Biochemist: Which surface of the target, a PylC N-terminal domain-containing protein from Pedobacter sp., does this 63-residue minibinder cover?

The target sequence is MKILITGGTSATALKLLKTFSAHQVILADYGEVPSFSSAAYNLVSLGDRNDDTLAHTILNNCLDLAVDAVLPLQNYEIEALAKAEVLFNEFNIEVLLPRQEILEAYFTQGENVKADEYVIFIQGEIIFSTLENEFVALQGRGENLSGAYYFAHEKLYLITI

The starting binder is GRRRRKSREEERQEHINILVRLVERRARSPGGEAGERRLLRDLRSQLPPSLYRELRRALRRRR

Backbone model:
Amino acid sequence: MKILITGGTSATALKLLKTFSAHQVILADYGEVPSFSSAAYNLVSLGDRNDDTLAHTILNNCLDLAVDAVLPLQNYEIEALAKAEVLFNEFNIEVLLPRQEILEAYFTQGENVKADEYVIFIQGEIIFSTLENEFVALQGRGENLSGAYYFAHEKLYLITI
Amino acid sequence: GRRRRKSREEERQEHINILVRLVERRARSPGGEAGERRLLRDLRSQLPPSLYRELRRALRRRR
């Protein structure tokens, strides 16, 4: 599985890169981004940021890079990509976010919760976790969660930057 | 290089170009004709009507 992670110049993206060690990862960000390629990851530019075209621009980049999934980290990308899940799925690309109908349980625009504990789901299954917690596992399966989440105050919060 | 701010018209044309590229990529994929129709139906429901009309005009010019 090849995964594109946005916010790719951030410390958060570099932390999450380590959790995908069994995957091919491309880090991406907007604007002038140094072209970078190593055994660990590639860093690419998404071009200019335009909030009106976000989902479509990211999708074209995913297709150019032949990725299987996208993990959006930018706070301003989340609603647009969750809304566009069906469009991405038409091209066999997974959007690693909670589905639009339940997004507000995990994400509030303009809020960035940070915590030490975190978990990553793909289609309800934990692929990485810093904790063992039965309720976290049950919530992931019960809601068929995808994405990366901080765990704090007995709640899951979507990881954003 | 010196960068200038894009006009609203330039940004709109870039948006159309992005959408044309997506539609053409879908058309070239397996199940392309049915997939293209499905994608255009989804885009019609999601885009402002004027933008969708521009998209359809742009697609016709390329065929």

Structural biologist: A mostly helical patch. The binder's first helix lies along target Thr53, His56, Leu59, Asn60, Leu63 and Asp64, and its second reaches target Glu90 and Phe91. The structures here are models, so every effect on binding is a prediction rather than a measurement.

Biochemist: What does I18T+R21N do in the binder's first helix?

Structural biologist: Ile18 rests on target Thr53 and His56 and has a backbone hydrogen bond with Asn60, while Arg21 forms a salt bridge with target Asp64. The pair is predicted to diminish binding. No reliable pose emerges, and the two changes cannot be separated.

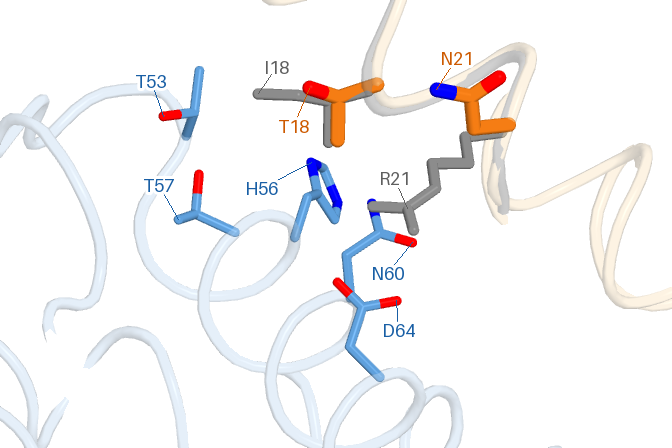
I18T+R21N is overlaid on the parent's pose near target Thr53, His56, Asn60 and Asp64, with old side chains gray, new ones orange and target residues blue. Here and below, any dashes link polar atoms that lie close in one sampled model; the discussion ignores those that don't recur across predictions.

Biochemist: And L43F+P48E?

Structural biologist: Leu43, in the second helix, only grazes target His56, and the binder's loop residue Pro48 has no stable contact. Predicted affinity is much higher, and this becomes the parent sequence. Phe43 lies against target Leu87, Glu48 makes no lasting contact, and binder Asp42 no longer sits near the like charge of target Glu90. The larger ring plausibly adds hydrophobic contact, though neither change is tested alone.

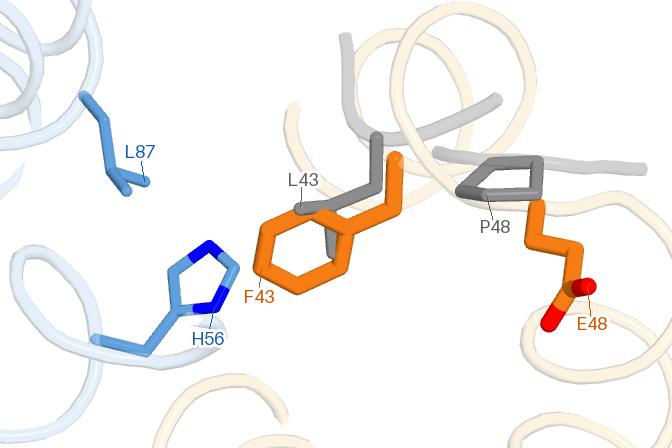
L43F+P48E is shown with target His56 and Leu87.

Biochemist: What about E11L?

Structural biologist: Glu11, in the first helix, just brushes target Asn50. The change is predicted to boost binding greatly and joins the parent sequence. Leu11 is equally peripheral, although binder Ile18 and Arg21 pick up packing on target Thr53 and Asn60, respectively. The contacts do not really explain so large a gain.

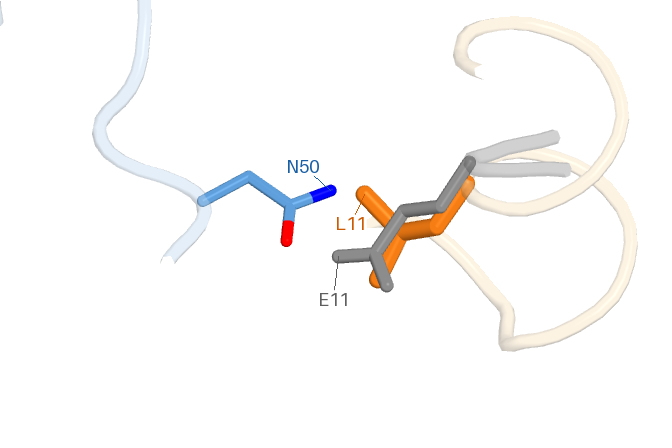
E11L is shown beside target Asn50.

Biochemist: How does L22Y fare?

Structural biologist: Leu22 nestles against target His56, Leu59 and Asn60. With tyrosine, predicted affinity is far lower. The models give no trustworthy pose, perhaps because the ring is too bulky for this spot.

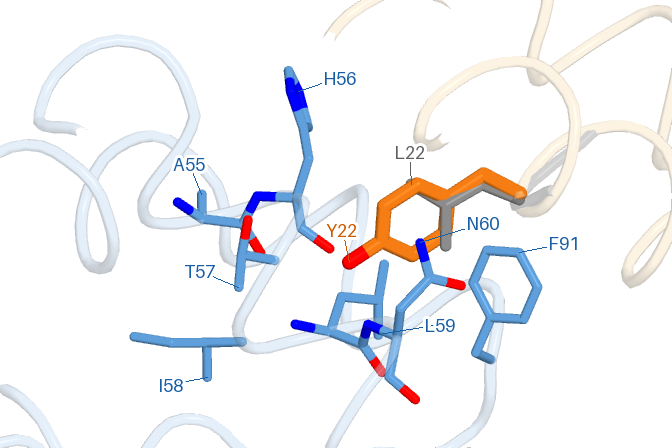
L22Y is overlaid on the parent's pose near target His56, Leu59, Asn60 and Phe91.

Biochemist: And R21A+R38K?

Structural biologist: Arg21 touches target Asn60 and pairs with Asp64, while Arg38, in the second helix, pairs with target Glu90. This mutant is predicted to diminish binding sharply. Its placement is uncertain. Lysine keeps the charge but may not reproduce arginine's reach and hydrogen bonding, though either change could be responsible.

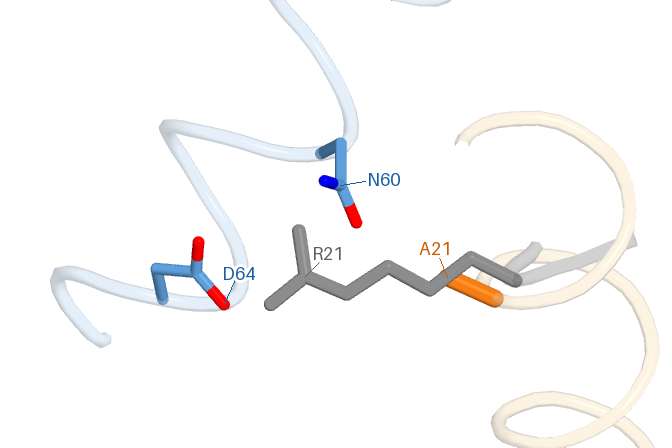
The R21A change is shown with target Asn60 and Asp64.

Biochemist: What happens with L22I+D42V?

Structural biologist: Leu22 has those same target neighbors, and Asp42, in the second helix, scarcely meets target Val86. Predicted affinity is higher, so both changes enter the parent sequence. Ile22 keeps leucine's contacts and adds target Phe91, Val42 settles on target Val86 and Leu87, and binder Gln46 gains a hydrogen bond to the backbone of target Lys83. Both new side chains appear to suit this hydrophobic stretch, but their shares are unknown.

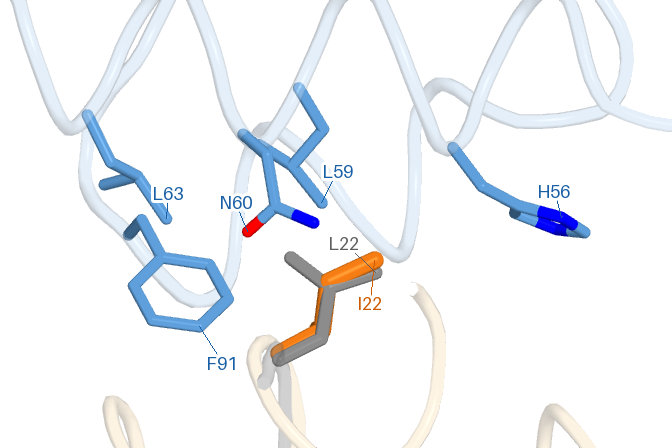
The L22I change is shown among target His56, Leu59, Asn60 and Phe91.

Biochemist: And I22W+G35H?

Structural biologist: Ile22 sits against target His56, Leu59, Asn60 and Phe91, and Gly35, in the second helix, skims target Glu90. Predicted affinity is much lower. There is no dependable pose. Tryptophan may crowd the site, as tyrosine seems to, but His35 could contribute.

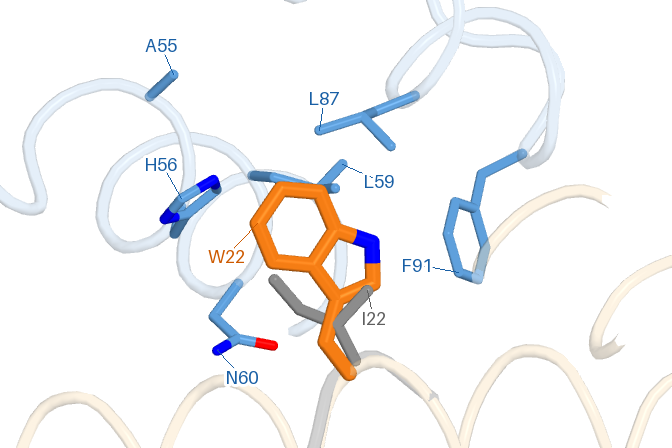
The I22W change is overlaid on the parent's pose near target His56, Leu59, Leu87 and Phe91.

Biochemist: What does F43R do?

Structural biologist: Phe43 leans on target Leu87. Arginine there is predicted to diminish binding greatly. It hydrogen-bonds to target His56 but leaves Leu87. Binder Leu39 now touches Leu87, while binder Val42 loses both Val86 and Leu87. A polar bond seems a poor exchange for that hydrophobic cluster.

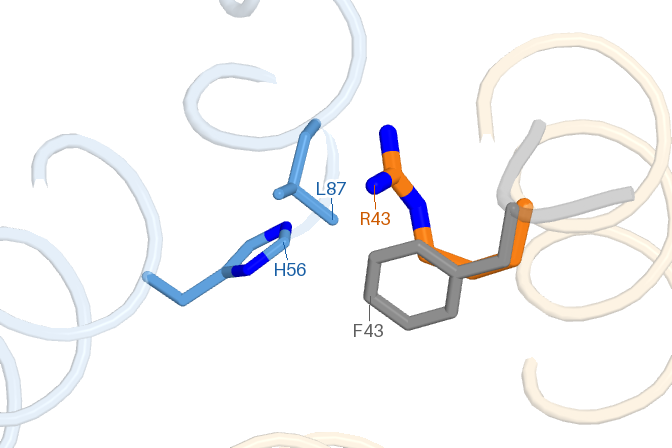
F43R is shown with target His56 and Leu87.

Biochemist: And H15F?

Structural biologist: His15, in the first helix, rests on target Thr53 and hydrogen-bonds to target His56. Predicted affinity is far lower for this mutant. Phe15 touches target Asp52, Thr53 and His56 but cannot make the hydrogen bond, and binder Val42 slips off target Leu87. This polar spot probably needs a bonding partner more than extra nonpolar surface.

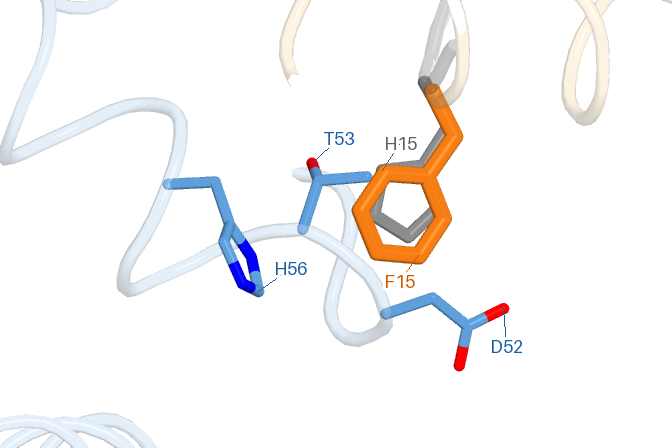
H15F is shown with target Asp52, Thr53 and His56.

Biochemist: How about L19R+L39M?

Structural biologist: Leu19, in the first helix, contacts target His56, and Leu39, in the second, contacts target Phe91. Together the changes are predicted to diminish binding severely. No convincing pose remains. Burying a charge at binder position 19 could be costly, though flexible methionine might also fit less well.

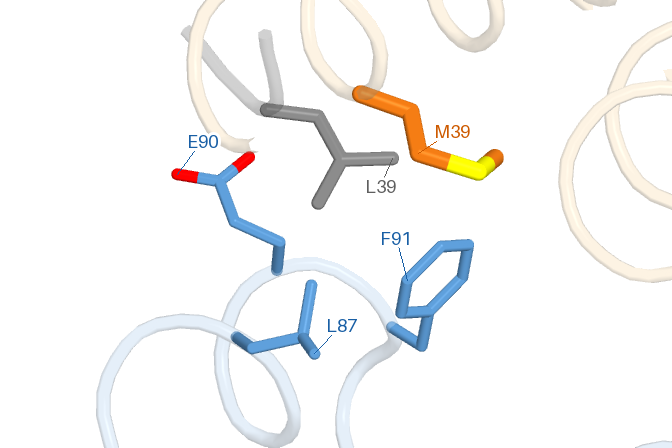
The L39M change is shown with target Leu87, Glu90 and Phe91.

Biochemist: And I22S+L39W?

Structural biologist: Ile22 and Leu39 both touch target Phe91, with Ile22 also meeting His56, Leu59 and Asn60. Here predicted affinity is much lower. The binder cannot be placed reliably. Serine may leave a gap while tryptophan crowds its neighbors.

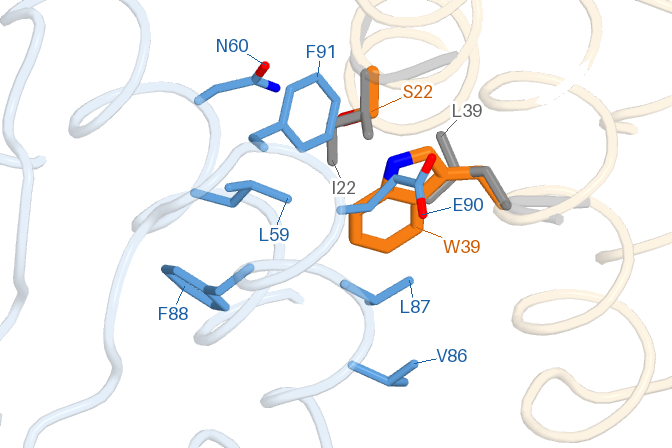
I22S+L39W is overlaid on the parent's pose near target Leu59, Asn60, Leu87 and Phe91.

Biochemist: What about I22L+Q46V?

Structural biologist: Ile22 occupies the same niche, and Gln46, in the second helix, lies against target Lys83 and hydrogen-bonds to its backbone. The combination is predicted to diminish binding substantially. Leu22 retains isoleucine's partners, but Val46 has no stable contact. Binder Val42 loses target Leu87, while binder Arg38 adds packing on target Glu90. That points toward the loss of glutamine's long polar side chain, without isolating it.

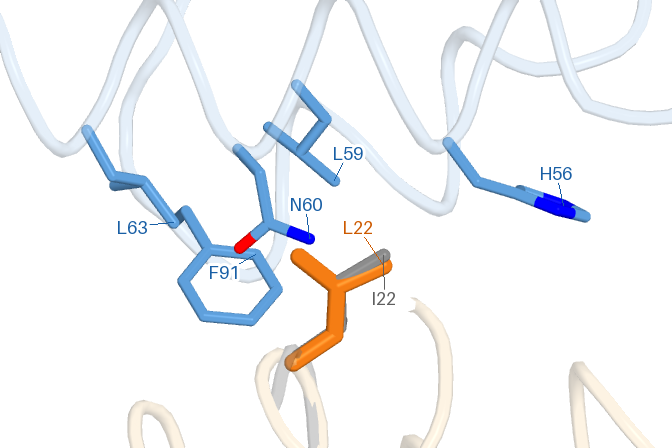
The I22L change is shown among target His56, Leu59, Asn60 and Phe91.

Biochemist: And R21S?

Structural biologist: Arg21 lies against target Asn60 and forms its salt bridge with Asp64. Predicted affinity is about the same, and the parent sequence keeps arginine. Ser21 hydrogen-bonds to Asn60, binder Arg38 adds packing on target Glu90, and binder Ile18 loses its Thr53 and Asn60 contacts. The salt bridge looks dispensable, which shifts suspicion in the earlier pairs toward I18T and R38K without proving it.

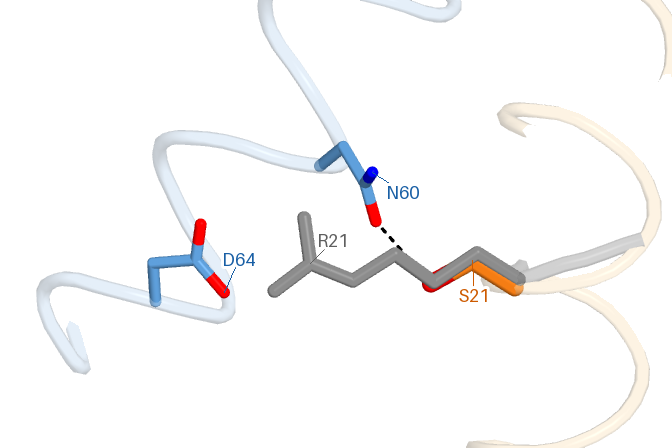
R21S is shown with target Asn60 and Asp64.

Biochemist: How does R26S+G35T fare?

Structural biologist: Arg26, in the first helix, lies across target Glu90 and Phe91 and pairs with the Glu90 charge, while Gly35 hardly reaches Glu90. This mutant is predicted to diminish binding strongly. Ser26 keeps only Phe91, and Thr35 has no lasting contact. Binder Arg38 adds packing on Glu90, but binder Val42 loses target Val86 and binder Gln46 loses its hydrogen bond. The missing salt bridge is a plausible cause, as is added bulk at binder position 35.

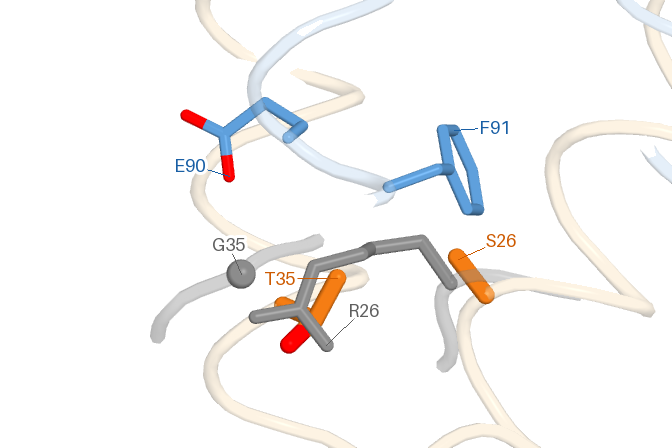
R26S+G35T is shown with target Glu90 and Phe91.

Biochemist: And L19I+R21G?

Structural biologist: Leu19 touches target His56, and Arg21 meets target Asn60 and Asp64. Predicted affinity is essentially unchanged, so the parent sequence stays. Ile19 still reaches His56, while Gly21 has no stable contact. Binder Ile18 loses Thr53 and Asn60, and Ile22 loses Asn60, but binder Leu39 gains target Leu87 and Glu90, and Phe43 gains His56. These shifts may offset one another.

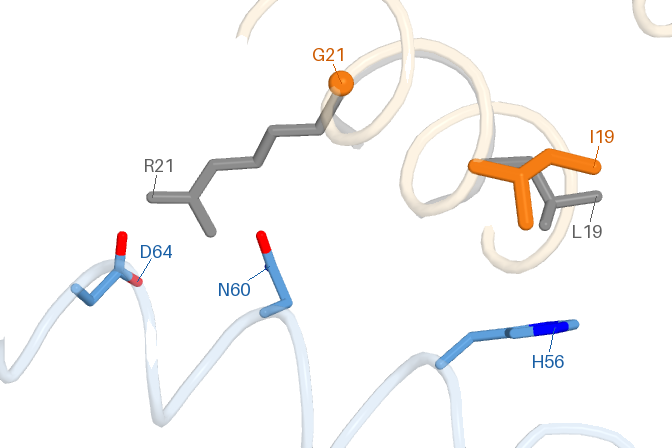
L19I+R21G is shown with target His56, Asn60 and Asp64.

Biochemist: What about I22E+R26K?

Structural biologist: Ile22 sits among target His56, Leu59, Asn60 and Phe91, and Arg26 engages target Glu90 and Phe91. Predicted affinity is far lower. No credible pose is found. A carboxylate beside Leu59 and Phe91 is probably unfavorable, though lysine may share the blame.

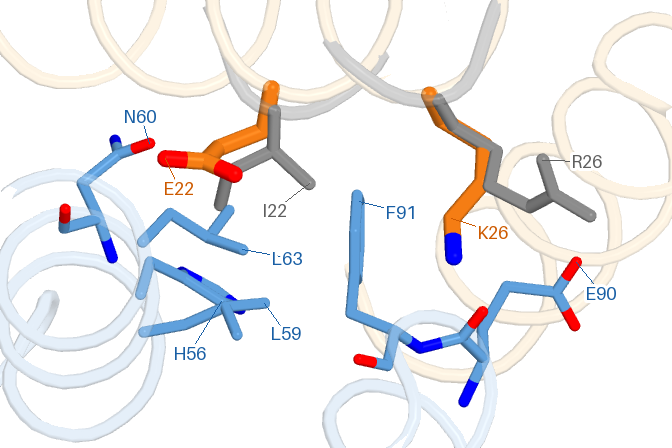
I22E+R26K is overlaid on the parent's pose near target His56, Leu59, Glu90 and Phe91.

Biochemist: Which design is best overall?

Structural biologist: The one carrying E11L+L22I+D42V+L43F+P48E, with a confidently modeled interface and much higher predicted affinity than the start.

Its sequence is GRRRRKSREELRQEHINILVRIVERRARSPGGEAGERRLLRVFRSQLEPSLYRELRRALRRRR

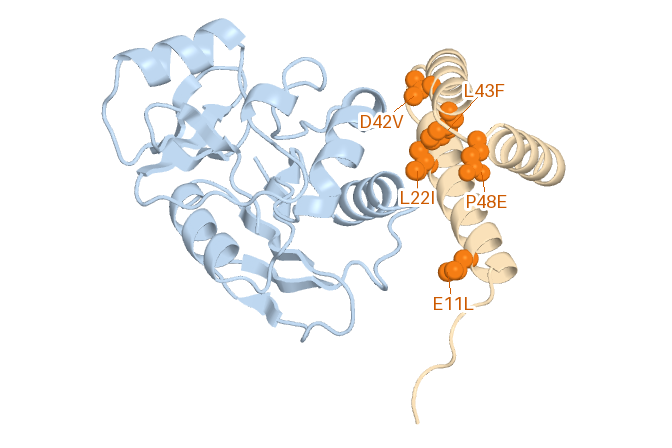
The whole final complex is shown with the target pale blue, the binder pale orange and side chains that differ from the start as orange spheres.

Biochemist: So what does this target want from a binder?

Structural biologist: The predictions favor a hydrophobic center: binder Ile22 against target Leu59 and Phe91, leucine or isoleucine at 19 against His56, Leu39 against Phe91, and Val42 and Phe43 over the Val86 and Leu87 patch. Leu11 is also favored, for unclear reasons.

Around that center, they favor binder His15 bonding to target His56, Gln46 reaching the Lys83 backbone, and Arg26 and Arg38 pairing with Glu90, although only His15 among these is tested alone. Binder Arg25 pairs with target Asp64, and Arg3 and Lys6 with target Asp48, but these are never varied. Binder position 21 tolerates serine, and glycine alongside Ile19.

The predictions argue against tyrosine at binder position 22, arginine at 43 and phenylalanine at 15. Less certainly, because the evidence comes from paired changes, they disfavor tryptophan, serine or glutamate at 22, a charge at 19, and anything larger than glycine at 35.